# Mutating a minibinder against a Weissella IrrE-like protein

The target is an IrrE N-terminal-like domain-containing protein from Weissella, and the sequence used here may be a single domain of it.

Target sequence: MTDLINYLLFIAIRNDIKVVFSEDLDTYTPDLSVPSQRKVIINRNSNNNVSVAFRLAHELSHILFGSVEQNRVYAFSIGATKSSERIAHEQAMHIIAKYVFQDTPVEYRNYINFMESLGLPSYFEDMAREAVMQA

The binder is a helical minibinder of 83 residues.

Starting sequence: MSEKEKKRKERLEELRKKLKELLAIKDPKERQKKAKEELEEFLKKEPSLSDSQKENISNFVAAKGADIDEDEIDEFFDGIIKN

The site on the target includes strand residues K18, V20, S22, L32, V34, K39 and I41, along with helical S36 and Q37. Loops supply the rest: D24, L25, D26, T29 and P30 in one stretch, and N71, R72, V73, A75 and K82 further along the chain.

All structures and outcomes here are a model's predictions, untested by experiment. Each design mutates the running best and is compared with it.

## 1. A63M

Binder A63 sits in helix 3. The model cannot place the starting binder reliably, so the alanine has no contacts to assign. With methionine there, the binder is more likely to bind, by the model, and this design becomes the running best.

M63 rests against target L32, V34 and I41. Its long, flexible side chain probably anchors the binder by covering a hydrophobic patch that alanine is too short to reach.

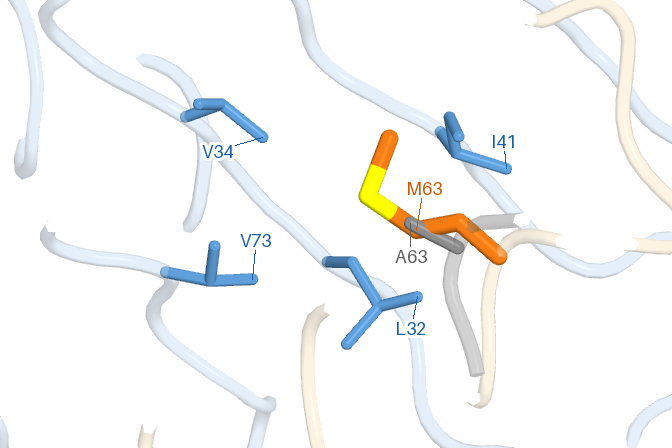
Binder A63M with target L32, V34, I41 and V73, showing the old side chain in gray, the new one in orange and target residues in blue. The close-ups each come from a single predicted structure, whose polar contacts are dashed; the discussion ignores those that don't recur across predictions.

## 2. E41K/N56Q/N59G/I80Q

In binder helix 3, N56 hydrogen-bonds to the backbone of target N71 and V73 and leans on R72. Binder N59 contacts target L32 and V73 and also bonds to the V73 backbone. In helix 4, binder I80 meets target N71, while E41 in helix 2 has no consistent partner.

The combination is expected to hurt badly and is dropped. The binder no longer has a well-defined placement. Glycine may cost both packing and helix stability, but the four effects cannot be separated here.

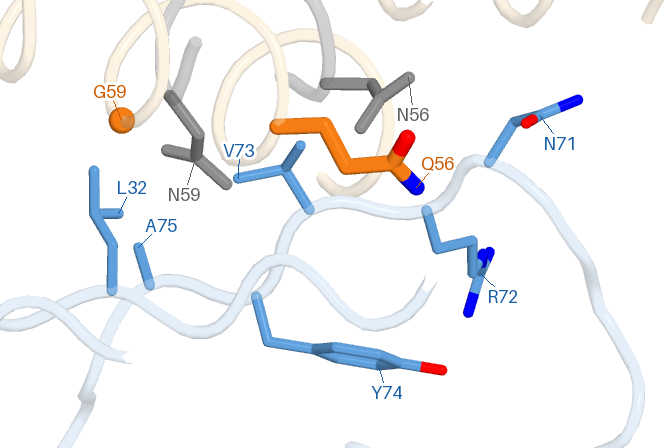
Binder N59G and N56Q with target L32, N71, R72, V73, Y74 and A75.

## 3. N56Q

On its own, N56Q adds one methylene to the binder side chain that bonds to the backbone of target N71 and V73. This is predicted to diminish binding sharply, so the running best stays.

No reliable complex emerges. The longer amide may fit the target loop poorly in this sequence context, and that alone could account for design 2.

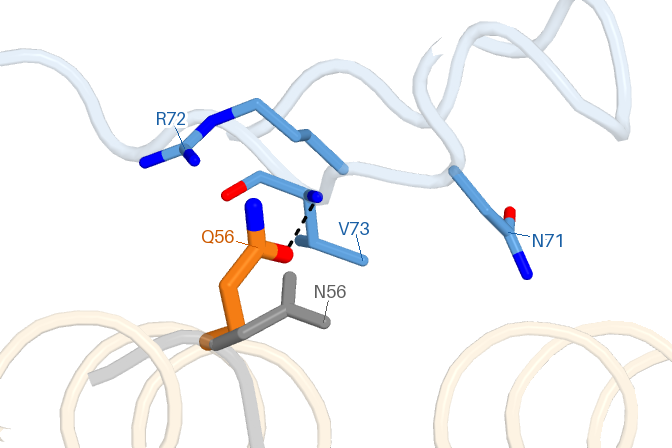
Binder N56Q with target N71, R72 and V73.

## 4. N59L/E75S

Binder N59 lies against target L32 and V73 and bonds to the V73 backbone. In helix 4, binder E75 only grazes target S36 and Q37. The double mutant is expected to be a much weaker binder and is set aside.

Its position on the target is uncertain. Leucine cannot make a side-chain hydrogen bond, which may matter in this version of the binder, although E75S could share the blame.

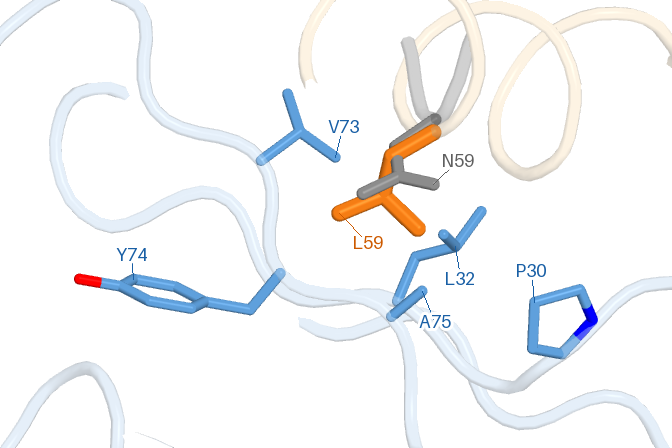
Binder N59L, overlaid on the earlier design's pose, with target P30, L32, V73, Y74 and A75.

## 5. Q32Y

Binder Q32, in helix 2, packs against target L25 and hydrogen-bonds to target T29 and the D26 backbone. By the model, the tyrosine variant is far less likely to bind, and it is not kept.

The model finds no dependable arrangement. A rigid aromatic ring probably cannot reproduce the bonds that a slim amide makes with this loop.

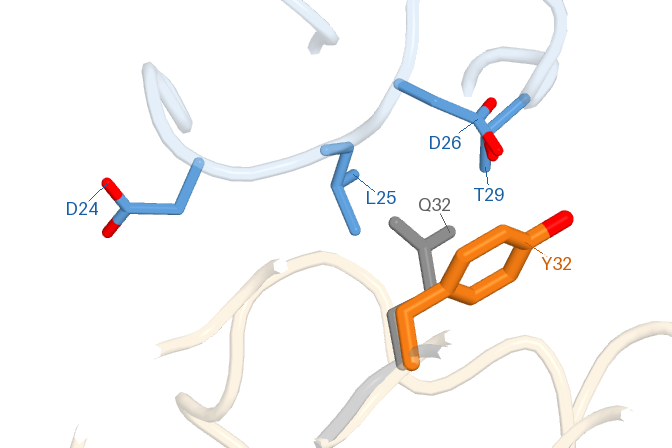
Binder Q32Y, overlaid on the earlier design's pose, with target D24, L25, D26 and T29.

## 6. Q32V

The same binder glutamine, which engages target L25, D26 and T29, now becomes a small hydrophobic residue. Valine is expected to hurt greatly, and Q32 stays.

Again the docking is unresolved. Since both a larger and a smaller side chain fare poorly, the likely requirement is glutamine's combination of reach and hydrogen bonding.

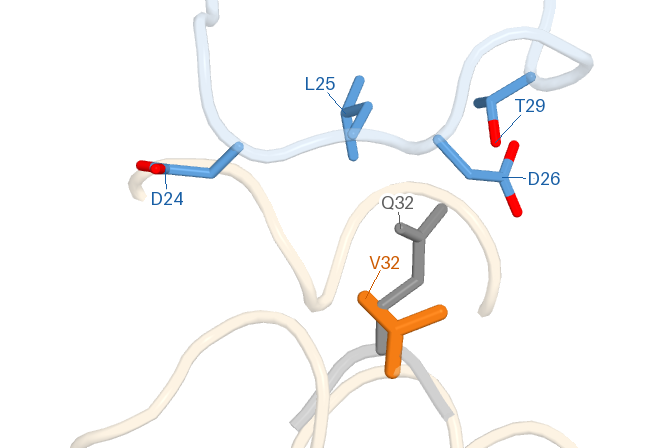
Binder Q32V with target D24, L25, D26 and T29.

## 7. G65M

Binder G65 ends helix 3 and brushes target S22, D24 and L25. Methionine here is predicted to diminish binding severely, leaving the running best unchanged.

There are no trustworthy new contacts to inspect. A long side chain may crowd the target loop, or the end of the helix may need glycine's backbone freedom.

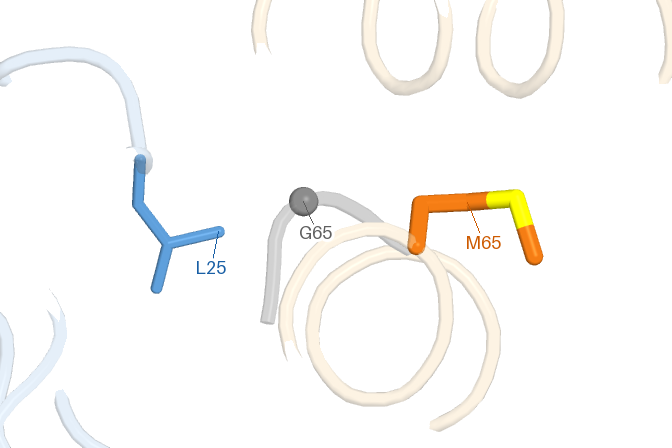
Binder G65M, overlaid on the earlier design's pose, with target L25.

## 8. P28E

Binder P28, early in helix 2, rests on target D24. With glutamate in its place, the design is expected to be a far weaker binder, so proline is retained.

The complex becomes uncertain. Plausibly the new carboxylate is repelled by target D24, and the helix may also miss proline's rigidity.

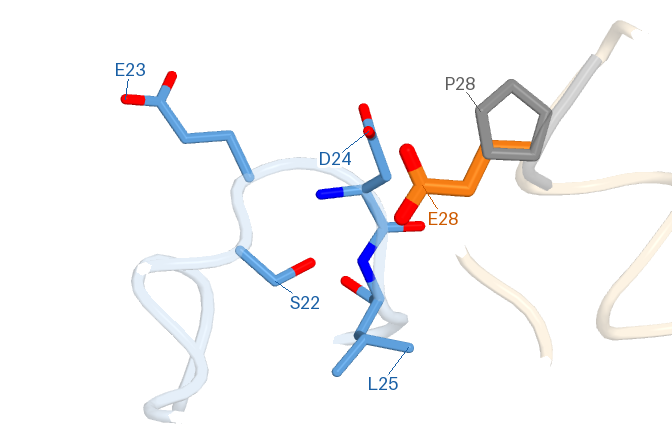
Binder P28E, overlaid on the earlier design's pose, with target S22, E23, D24 and L25.

## 9. E55H

Binder E55, in helix 3, forms a salt bridge with target K82. Histidine makes the design much less likely to bind, by the model, and is discarded.

The binder has no settled placement. Histidine is mostly uncharged at neutral pH, so loss of the charge pair is a likely cause.

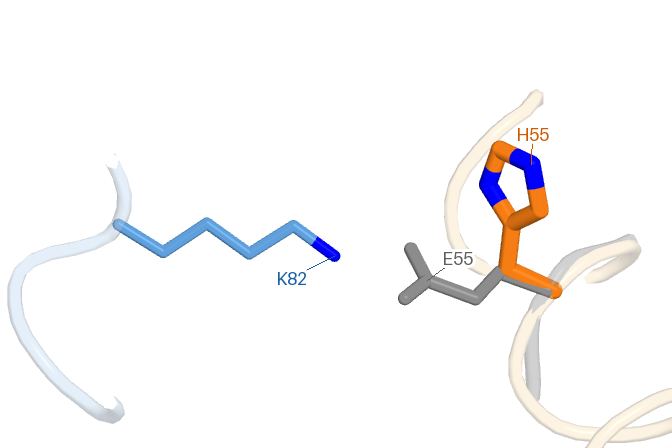
Binder E55H, overlaid on the earlier design's pose, with target K82.

## 10. E55D

Aspartate shortens binder E55, the partner of target K82, by one methylene. Predicted binding is essentially unchanged, and the running best keeps glutamate.

Binder D55 still forms the salt bridge. Taken with design 9, this suggests that negative charge matters more here than exact length.

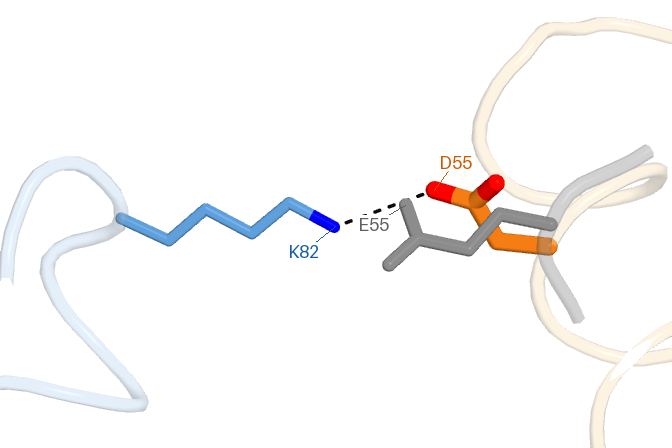
Binder E55D with target K82.

## 11. A62N

Binder A62, in helix 3, makes glancing contact with target L25, T29 and L32. Asparagine is expected to hurt considerably and is not carried forward.

The model cannot dock this variant with confidence. The light contact may conceal a tight, largely nonpolar space that is unsuited to a bigger polar group.

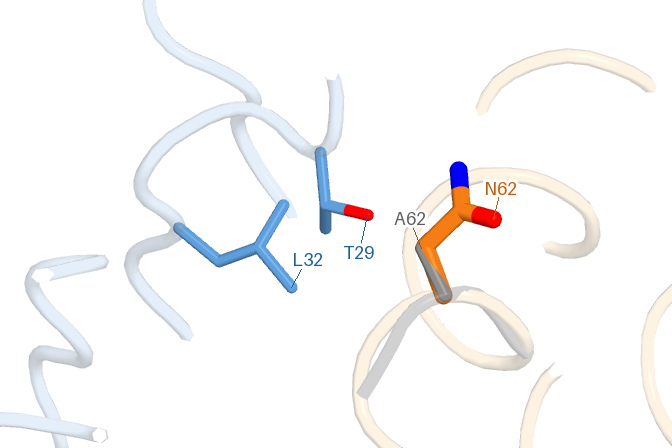
Binder A62N with target T29 and L32.

## 12. N56Q/E75S

This design lengthens binder N56, which bonds to the backbone of target N71 and V73, and shortens binder E75, which skims target S36 and Q37. The pair is predicted to diminish binding steeply, and the running best holds.

No clear binding mode appears. The result resembles N56Q alone, so serine at position 75 evidently does not compensate.

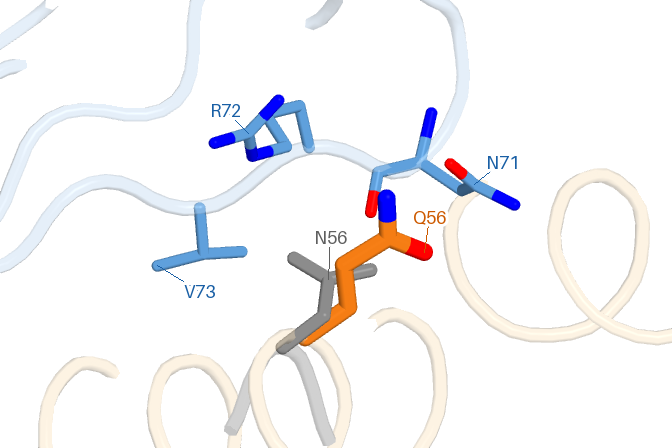
Binder N56Q, overlaid on the earlier design's pose, with target N71, R72 and V73.

## 13. F60Y/F76Q

Binder F60 in helix 3 and F76 in helix 4 both press on target V73, and F76 also meets target N71. Making both more polar is expected to give a much weaker binder, so the phenylalanines stay.

The interface can no longer be modelled reliably. The rings probably shield target V73 and may help hold the two helices together, though neither mutation is tested alone.

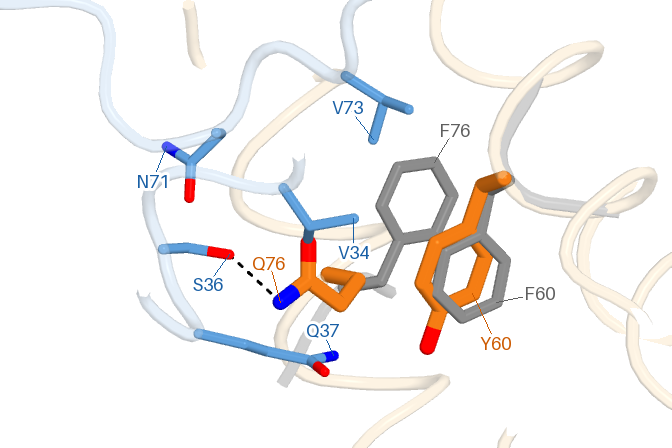
Binder F76Q and F60Y with target V34, S36, Q37, N71 and V73.

## 14. Q32E/N56L/M63I/I68M

Binder Q32 bonds to target D26 and T29, and binder N56 to the backbone of target N71 and V73. Binder M63 covers target L32, V34 and I41, while I68, in a binder loop, just reaches target K39. The model rates this design far less likely to bind, and all four mutations are dropped.

With no credible complex, the cause is open. Candidates include an acid placed near target D26, lost hydrogen bonds at position 56 and shorter reach at position 63.

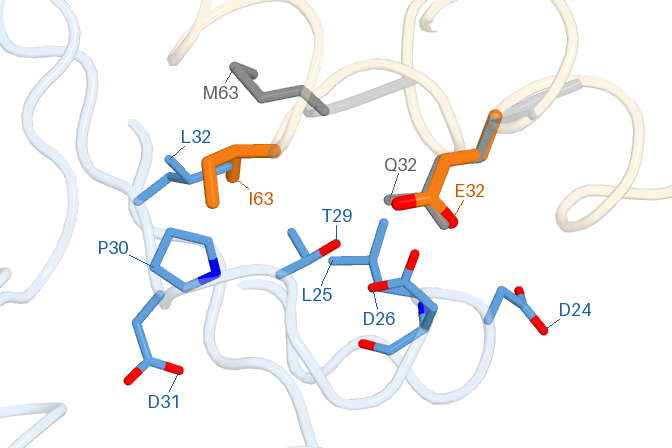
Binder M63I and Q32E, overlaid on the earlier design's pose, with target D24, L25, D26, T29 and L32.

## 15. N56Q/K64L

Binder N56, bonded to the backbone of target N71 and V73, changes together with K64, a helix 3 residue with no lasting target contact. The pair is predicted to boost binding, and both mutations join A63M in the running best.

Binder Q56 keeps the packing against target R72 and the bond to the V73 backbone, but loses the bond to N71. Binder L64 has no steady partner either, while binder K29 now touches target D24. K64L is the only difference from design 3, so it is what makes Q56 acceptable. The contacts do not explain how, though leucine might stabilize the helix or adjust the binder's internal packing.

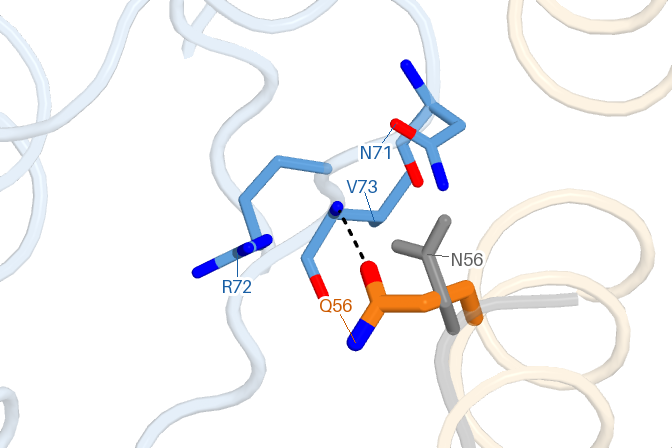
Binder N56Q with target N71, R72 and V73.

## 16. E75S

In the new running best, binder E75 lightly touches target S36, Q37 and Q70. Serine alone is expected to hurt, so glutamate remains.

Binder S75 keeps only a faint contact with target Q37. Such marginal contacts say little about the cause, but serine's shorter reach, lack of charge or lower helix propensity could contribute.

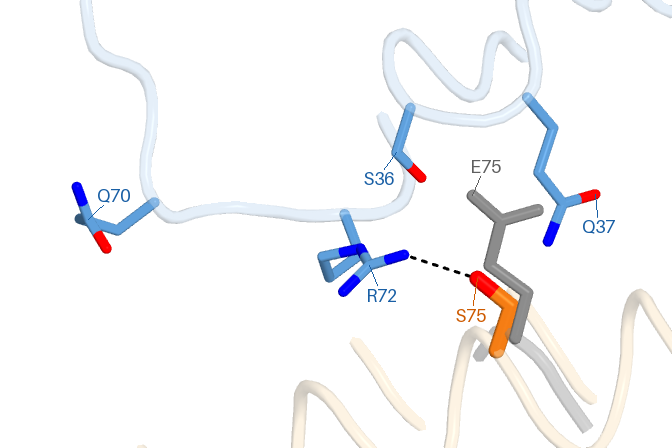
Binder E75S with target S36, Q37, Q70 and R72.

## 17. K4E/K29T/S52D/N59L

Binder K4 in helix 1 and S52 in helix 3 have no persistent target contacts. Binder K29 in helix 2 rests on target D24, and binder N59 contacts target L32 and V73, bonding to the latter's backbone. This design is expected to be a stronger binder and becomes the running best.

Binder T29 hydrogen-bonds to the backbone of target D24, and binder D52 forms a salt bridge with target R72. Binder L59 gives up the hydrogen bond but packs against target L32, V73 and A75, while binder E4 stays out of the interface. Elsewhere, binder Q56 and M63 gain packing with target V73, and binder F76 and I80 lose theirs with target N71.

The new polar contacts and wider hydrophobic coverage may together outweigh the losses. No single mutation can be credited, and the contrast with design 4 suggests that the outcome with L59 depends on what accompanies it.

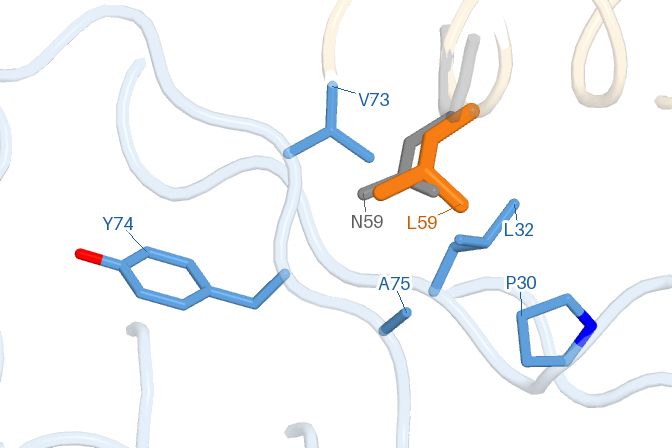
Binder N59L with target P30, L32, V73, Y74 and A75.

## 18. K36R/D52Y/Q56M/G65Y

Binder K36, in helix 2, forms a salt bridge with target D26, as binder D52 does with target R72. Binder Q56 lies against target R72 and V73 and bonds to the V73 backbone, and binder G65 grazes target S22 and L25. Together, the mutations are predicted to diminish binding drastically, and none is kept.

The model loses its definite placement of the binder. Y52 cannot form a salt bridge, M56 lacks the amide, and Y65 adds bulk as design 7 does, so any of these may contribute.

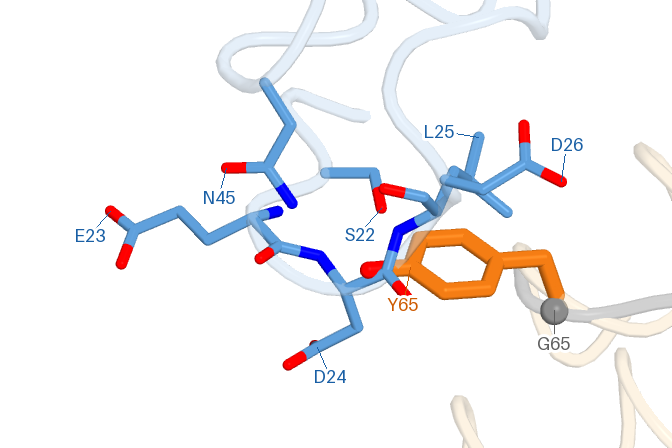
Binder G65Y, overlaid on the earlier design's pose, with target S22, E23, D24, L25, D26 and N45.

## The final design and what the target favors

Design 17 is the overall best. It carries K4E/K29T/S52D/N56Q/N59L/A63M/K64L and is far more likely to bind than the start, by the model, with a confidently predicted interface.

Final sequence: MSEEEKKRKERLEELRKKLKELLAIKDPTERQKKAKEELEEFLKKEPSLSDDQKEQISLFVAMLGADIDEDEIDEFFDGIIKN

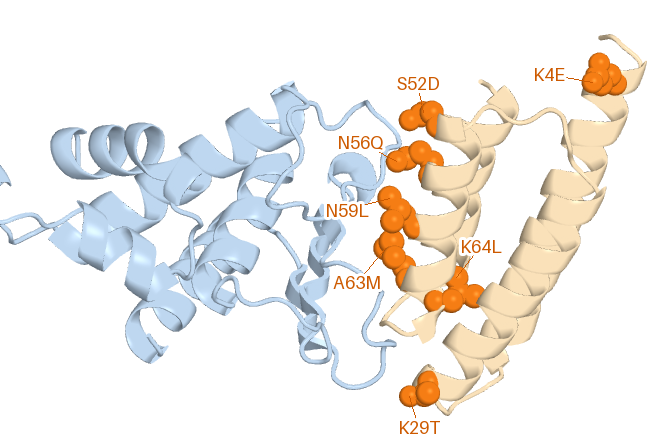
The whole final complex, with the target in pale blue, the binder in pale orange and side chains that differ from the start as orange spheres.

The predictions favor a hydrophobic center over target L32, V34, I41 and V73. Methionine at binder position 63 has the clearest support, with L59, F60, A66 and F76 completing the nonpolar surface.

Around that center, they favor hydrogen bonds to the target's loops. Binder Q32 serves target D26 and T29, binder T29 reaches the backbone of target D24, and an amide at binder position 56 meets the backbone of target V73. Glutamine at 56 is favored only in designs that also carry L64.

Complementary charges line the rim: binder K36 with target D26, binder D52 with target R72, and either acid at binder position 55, which pairs with target K82 in earlier designs. The final model also pairs binder D67 and E72 with target K18 and K39, respectively, though no mutation probes them. Glutamate is preferred to serine at binder position 75.

The predictions argue against larger side chains at binder A62 and G65, an acid in place of P28, replacing Q32, removing the charge at position 55, and making F60 and F76 more polar together.